Scientist: The target is a leucine-rich repeat domain superfamily protein from Pentapetalae, possibly a single domain of it: MLKLRWTNLSGLVPLFLSQLTNLNFLDLSFNNLTGSITLELAKLTKLGALHLDRNKLIGTIPESFGAFIENDPDLYLSHNRLTGDIPKSLGYIKFTVIDFSRNQLTGDFSMFFWDK

The starting design is a 65-residue minibinder: MTKQEMIDEMKELVRKARKIGDKMKIINTFEVDDGDEYDVILDIKRATVEVIDEDDDVEIIEVNN

Computed backbone of the complex, before any changes:
Amino acid sequence: MLKLRWTNLSGLVPLFLSQLTNLNFLDLSFNNLTGSITLELAKLTKLGALHLDRNKLIGTIPESFGAFIENDPDLYLSHNRLTGDIPKSLGYIKFTVIDFSRNQLTGDFSMFFWDK
Amino acid sequence: MTKQEMIDEMKELVRKARKIGDKMKIINTFEVDDGDEYDVILDIKRATVEVIDEDDDVEIIEVNN
Repeated sequence: MLKLRWTNLSGLVPLFLSQLTNLNFLDLSFNNLTGSITLELAKLTKLGALHLDRNKLIGTIPESFGAFIENDPDLYLSHNRLTGDIPKSLGYIKFTVIDFSRNQLTGDFSMFFWDK
Repeated sequence: MTKQEMIDEMKELVRKARKIGDKMKIINTFEVDDGDEYDVILDIKRATVEVIDEDDDVEIIEVNN
């Protein structure tokens, strides 16, 4: 598990984190991270939870996040500047919790509520 | 869309999700016609819609079938 909450991180989400493929928990919340969410975070398929909330992240949620179907993590993306549609690939994941509040995302919640 | 119309739509989504056996919690933000914003928590397992206004005042609404 790696908790870097409230550590004044700035700049992009660090690419080296995607190499830590045995992580079961990653918390980068409450920082000043900017730029787009790196596609390579989807390599962390053993996560039980991913916290990226309360940063300054922009752009779209990566389609590559569909890879989280391997372990169905809780996903916290709130309080960022994310835009665009929520990727359809996320609709296949059996999330226990998913939080996209306080962004500029679009999409239909019905994509999560179908017979999986 | 008015606040009450938003709530009614969220309640219907919860009903649909429960019929298919979903137990997810989904949180998002909605803006209604008068410009007010609400954080809305759909708790499918508990059958609730939780509505949080800009002053962090919470209303918890039970979803009945």

How does it sit on the target?

Colleague: All structures and binding outcomes here are computed, not measured. Residues numbered above 65 belong to the target, and the others we discuss to the binder. The binder's first strand pairs with the target through backbone hydrogen bonds, from Lys25 to Thr96 and Ile98, and from Ile27 to Ile98 and Phe100. Between them, Ile26 points into a hydrophobic patch of Ile98, Phe109, Phe112 and Phe113. Ala17, Ile20, Asp22 and Ile44 gather around Phe113, while Asp39 forms a salt bridge with Arg102. This design is our first reference.

Scientist: Does the M24L variant bind the target more tightly than the reference?

Colleague: No, predicted binding is weaker. Met24 lies in a loop against the target's Phe95 and Phe112. The variant cannot be placed reliably, so its contacts are unknown, but branched leucine may fit these rings less well than flexible methionine.

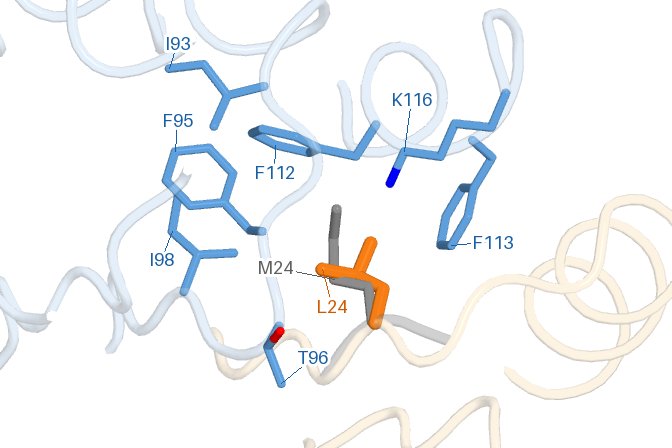
M24L near target Phe95 and Phe112, with the old side chain gray, the new one orange and target residues blue. Throughout, dashed lines are the polar contacts of just the one model drawn; only those that persist from model to model count as bonds in the text.

Scientist: Should I expect K25S to boost binding?

Colleague: No, expect a decline. Besides pairing through its backbone, Lys25 rests against the target's Val97. No dependable pose emerges with serine, which could keep the backbone bonds but probably offers Val97 less surface.

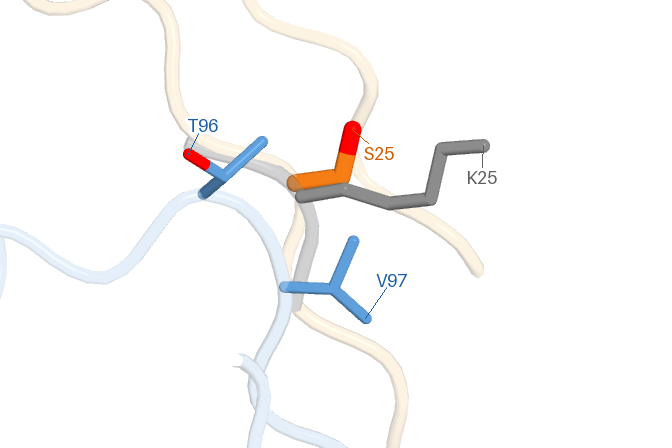
K25S beside target Thr96 and Val97.

Scientist: If I20T is introduced, what happens to binding?

Colleague: Predicted binding decreases. Ile20, on the first helix, touches the target's Phe113 and Trp114. Threonine is smaller and more polar, plausibly a poorer partner for aromatic rings, though the variant's placement is uncertain.

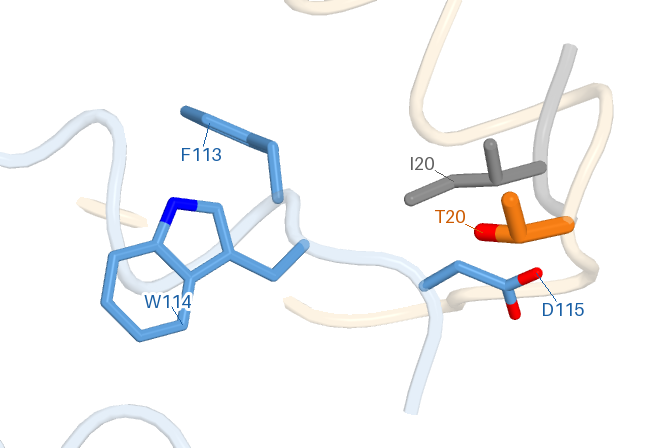
I20T beside target Phe113, Trp114 and Asp115.

Scientist: Where does D22Y+K25R+I27Y land relative to the reference?

Colleague: Below it, in the prediction. Loop residue Asp22 meets Phe113, and the pairing residues Lys25 and Ile27 lie against Val97 and Asp99. Bulkier side chains might crowd the pairing, but without a trustworthy pose or separate variants, no single substitution can be blamed.

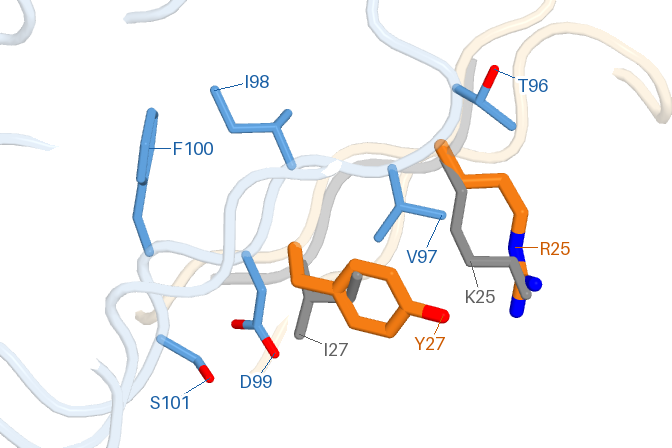
I27Y and K25R along target Thr96 to Ser101.

Scientist: Is I20M+D22Y+I26E expected to enhance or reduce affinity?

Colleague: It is expected to reduce it. All the original residues touch the target's Phe113, and their replacements' contacts are unresolved. Glutamate at 26 is a suspect, since burying a charge is costly, but this step does not isolate it.

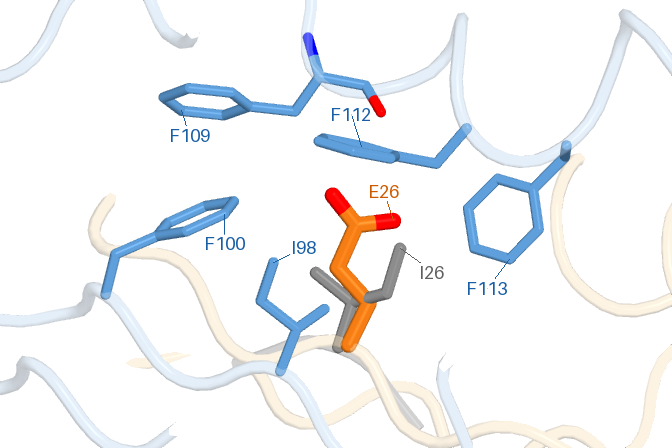
I26E among target Ile98, Phe100, Phe109, Phe112 and Phe113.

Scientist: Does N28V+I44L bind more tightly than the reference?

Colleague: No, modelled binding is weaker. Asn28, on the first strand, lies against Phe100 and Phe109, and loop residue Ile44 against Phe113. Both replacements look reasonable beside aromatic rings, and with no clear pose, the contacts leave the loss unexplained.

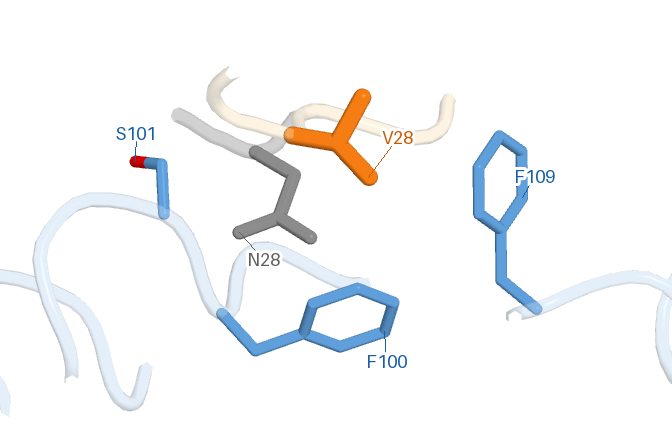
N28V near target Phe100, Ser101 and Phe109.

Scientist: Should I expect a boost from I26E alone?

Colleague: No, a decline is predicted, and the binding arrangement is uncertain. This substitution is therefore unfavorable by itself. A carboxylate facing Ile98 and the phenylalanines would presumably give up water without gaining a charged partner.

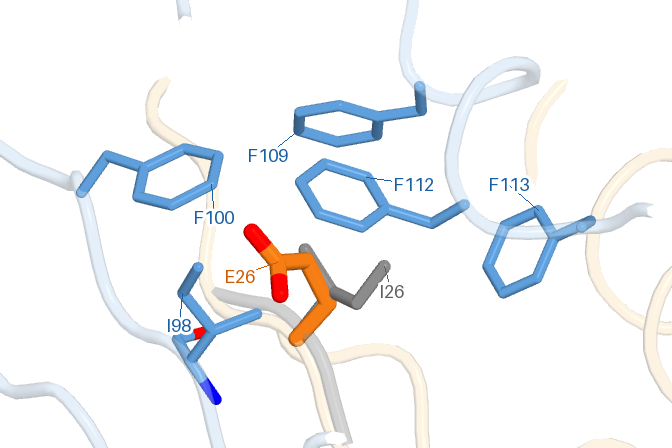
I26E laid onto the reference pose, near target Ile98, Phe109, Phe112 and Phe113.

Scientist: What happens to binding with I26Y?

Colleague: It is computed to decrease. The variant has no reliable pose, but tyrosine's large ring and hydroxyl may not suit the space isoleucine fills. An aromatic patch does not necessarily call for an aromatic partner.

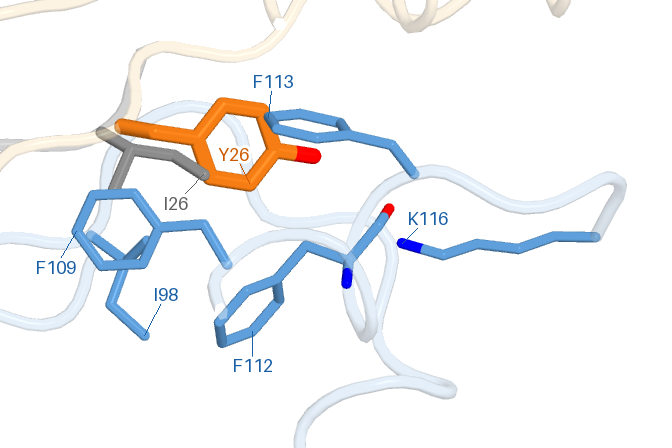
I26Y laid onto the reference pose, near target Ile98, Phe109, Phe112 and Phe113.

Scientist: Where does K25I+I27W land against the reference?

Colleague: Below it in predicted binding. This step changes both strand-pairing residues, beside the target's Val97 and Asp99, and leaves the binder's position unclear. Isoleucine usually suits a strand and tryptophan may be too bulky here, but their effects cannot be separated.

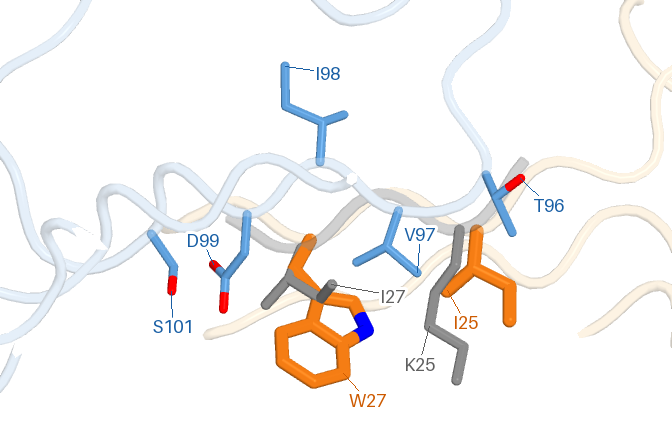
I27W and K25I near target Thr96, Val97, Ile98 and Asp99.

Scientist: Would M24A+I27L be affinity-enhancing or affinity-reducing?

Colleague: It is expected to be reducing. Alanine removes most of the side chain that reaches Phe95 and Phe112, and leucine favors a strand less than isoleucine does. Either could matter, though there is no firm structure to check against.

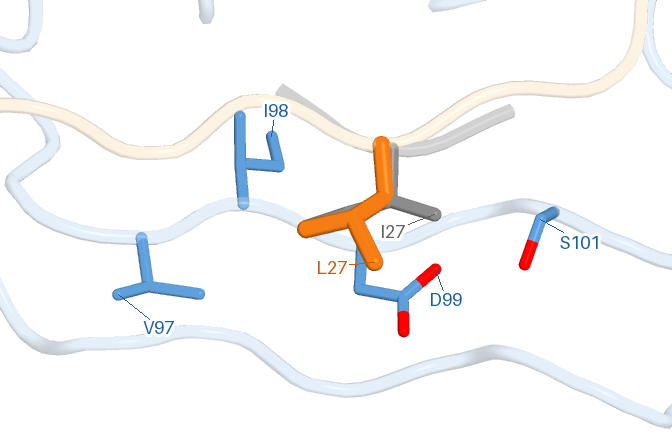
I27L beside target Val97, Ile98, Asp99 and Ser101.

Scientist: Does I20L+K25F hold the target more tightly?

Colleague: No, it is predicted to bind more weakly, so the starting design remains the reference. Leucine changes the shape offered to Phe113 and Trp114, and phenylalanine replaces the flexible lysine beside Val97. The new contacts are undetermined, but added hydrophobicity alone seems insufficient.

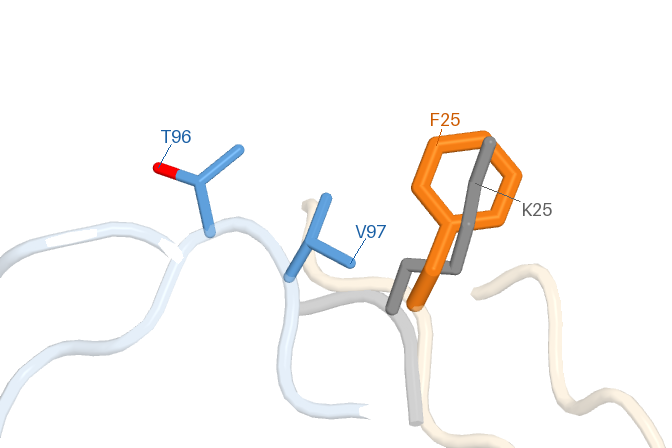
K25F beside target Thr96 and Val97.

Scientist: Should I expect A17G+I26L to boost binding?

Colleague: Yes, a large boost is predicted, and this becomes the reference. On the helix, Ala17 rests against Phe113, whereas Gly17 only grazes it. Leu26 keeps isoleucine's contacts with Ile98, Phe112 and Phe113 but loses Phe109. The contacts alone do not explain the gain. Perhaps less bulk at 17 and a reshaped, still aliphatic side chain at 26 let Phe113 settle better, but neither substitution can take sole credit.

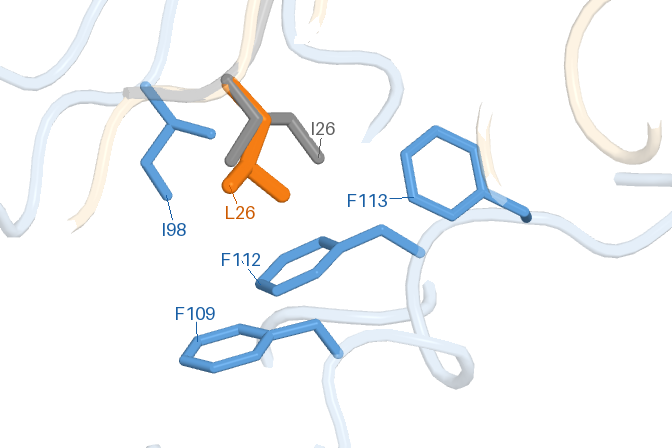
I26L among target Ile98, Phe109, Phe112 and Phe113.

Scientist: If K16R+M24I is added to that, what happens to binding?

Colleague: Predicted binding decreases, so neither is kept. In the reference, helix residue Lys16 lies against Phe113, while arginine only brushes it and Ser110. Ile24 retains methionine's contacts with Phe95, Phe112 and Phe113 and adds Ile98. An extra contact need not mean a better fit, and as with M24L, branching here may be unhelpful.

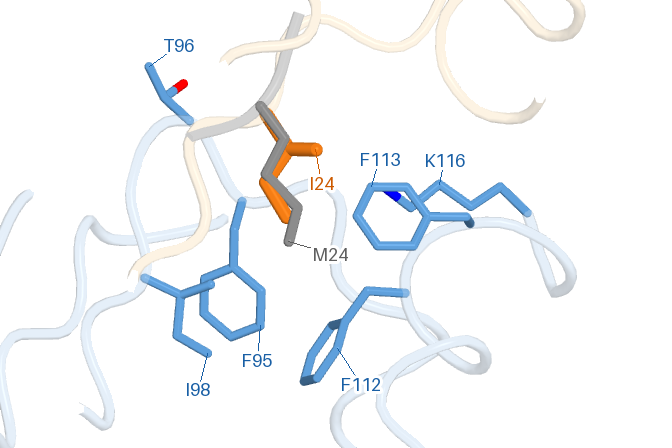
M24I near target Phe95, Ile98, Phe112 and Phe113.

Scientist: Where does K16R+D22S+F30L land relative to the reference?

Colleague: Above it in the prediction, and all three carry forward. Arg16 again loosens the contact with Phe113. Asp22 only skims Phe112 and Lys116, and Ser22 has no lasting contact. On the strand, Leu30 keeps phenylalanine's contact with Phe109, which Met10 and Leu26 now reach too, although Ile20 loses Trp114. The smaller residue at 30 may let its neighbors close around Phe109, but it is not tested alone.

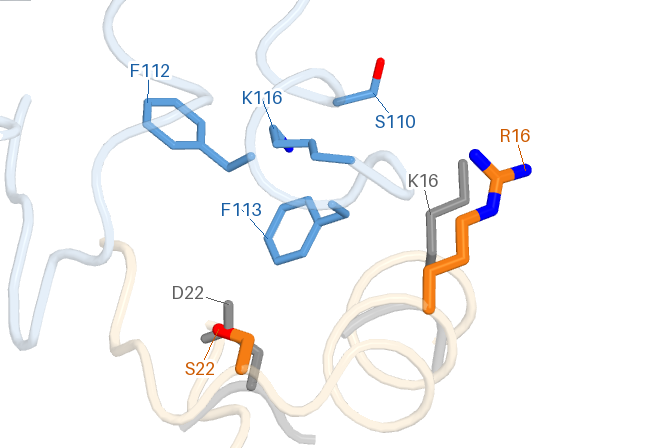
K16R and D22S near target Ser110, Phe112, Phe113 and Lys116.

Scientist: Is L13V+G17L+I20V expected to enhance or reduce affinity?

Colleague: It is expected to reduce it sharply, so the reference stands. All three sit on the first helix. Val13 keeps Phe109 and Phe113 but loses Ser110, and Val20 only grazes Phe112, Phe113 and Asp115, where Ile20 sits against the latter two. Leu17 presses on Phe112 and Phe113, while Met24 loses Ile98 and Phe113, and Leu26 loses Phe113. Bulk at 17 may wedge the patch away from them, though the shorter valines could also contribute.

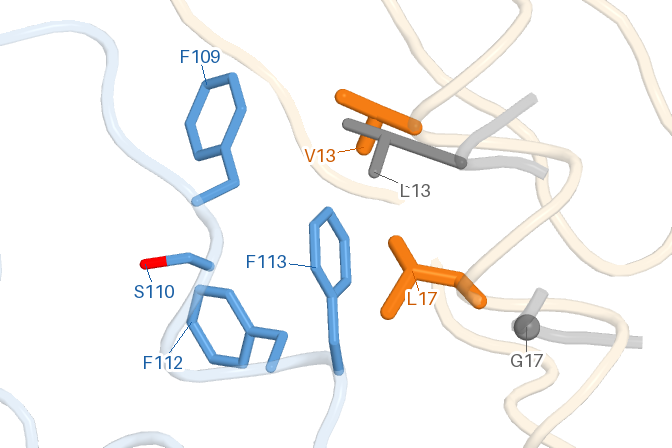
L13V and G17L near target Phe109, Ser110, Phe112 and Phe113.

Scientist: Does the I44V variant bind more tightly than the reference?

Colleague: Yes, tighter binding is predicted, and the substitution is kept. This loop position touches Phe113 before and after. Elsewhere, Ile20 regains Trp114 and Met24 loses Ile98. Trimming a carbon plausibly eases the fit around Phe113 while preserving a nonpolar contact.

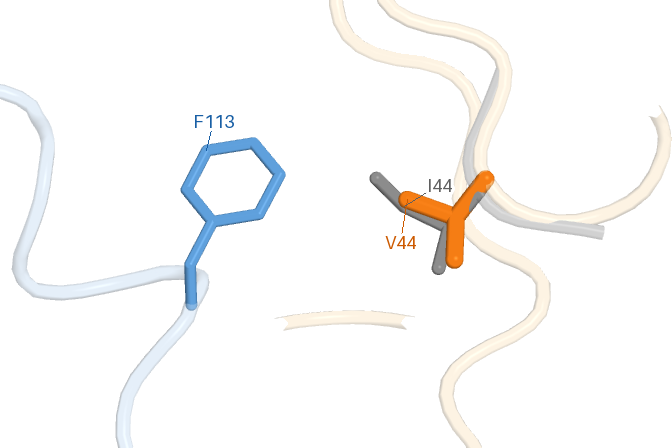
I44V beside target Phe113.

Scientist: Which design is best overall?

Colleague: The one carrying K16R+A17G+D22S+I26L+F30L+I44V. It is predicted to bind far better than the start, with a confidently modelled interface. Its sequence is: MTKQEMIDEMKELVRRGRKIGSKMKLINTLEVDDGDEYDVILDVKRATVEVIDEDDDVEIIEVNN

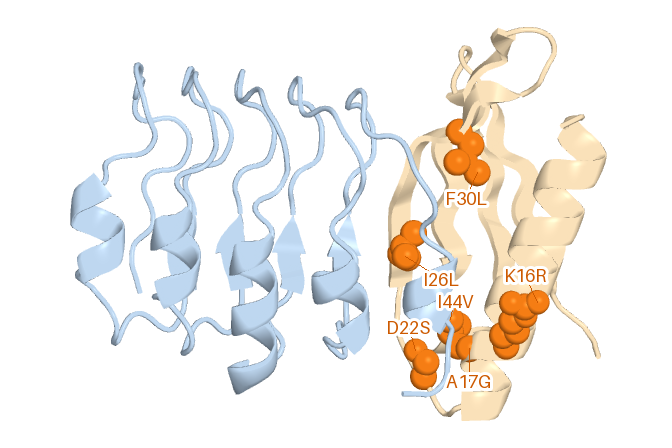
The whole final complex, with the target pale blue, the binder pale orange and side chains that differ from the start as orange spheres.

Scientist: So what does this target want from a binder?

Colleague: The predictions favor a paired strand beside a closely fitted nonpolar surface. The binder's Lys25 and Ile27 supply the backbone pairing, while Thr29 hydrogen-bonds to the backbone of the target's Arg102 and acidic Asp39 meets its charge. Leu26 sits at the center of the phenylalanine patch, with flexible Met24 reaching Phe95 and Asn28 against Phe100. Met10, Leu13 and Leu30 cover Phe109, and Leu13, Ile20, Leu42 and Val44 surround Phe113.

They favor moderate aliphatic side chains around these rings, with valine over isoleucine at 44 and probably very little bulk at 17. They disfavor glutamate or tyrosine at 26, threonine at 20, leucine at 24 and serine at 25. Aromatic residues at 25 or 27, and valines at 13 and 20, also look best avoided, although that evidence comes only from combined substitutions.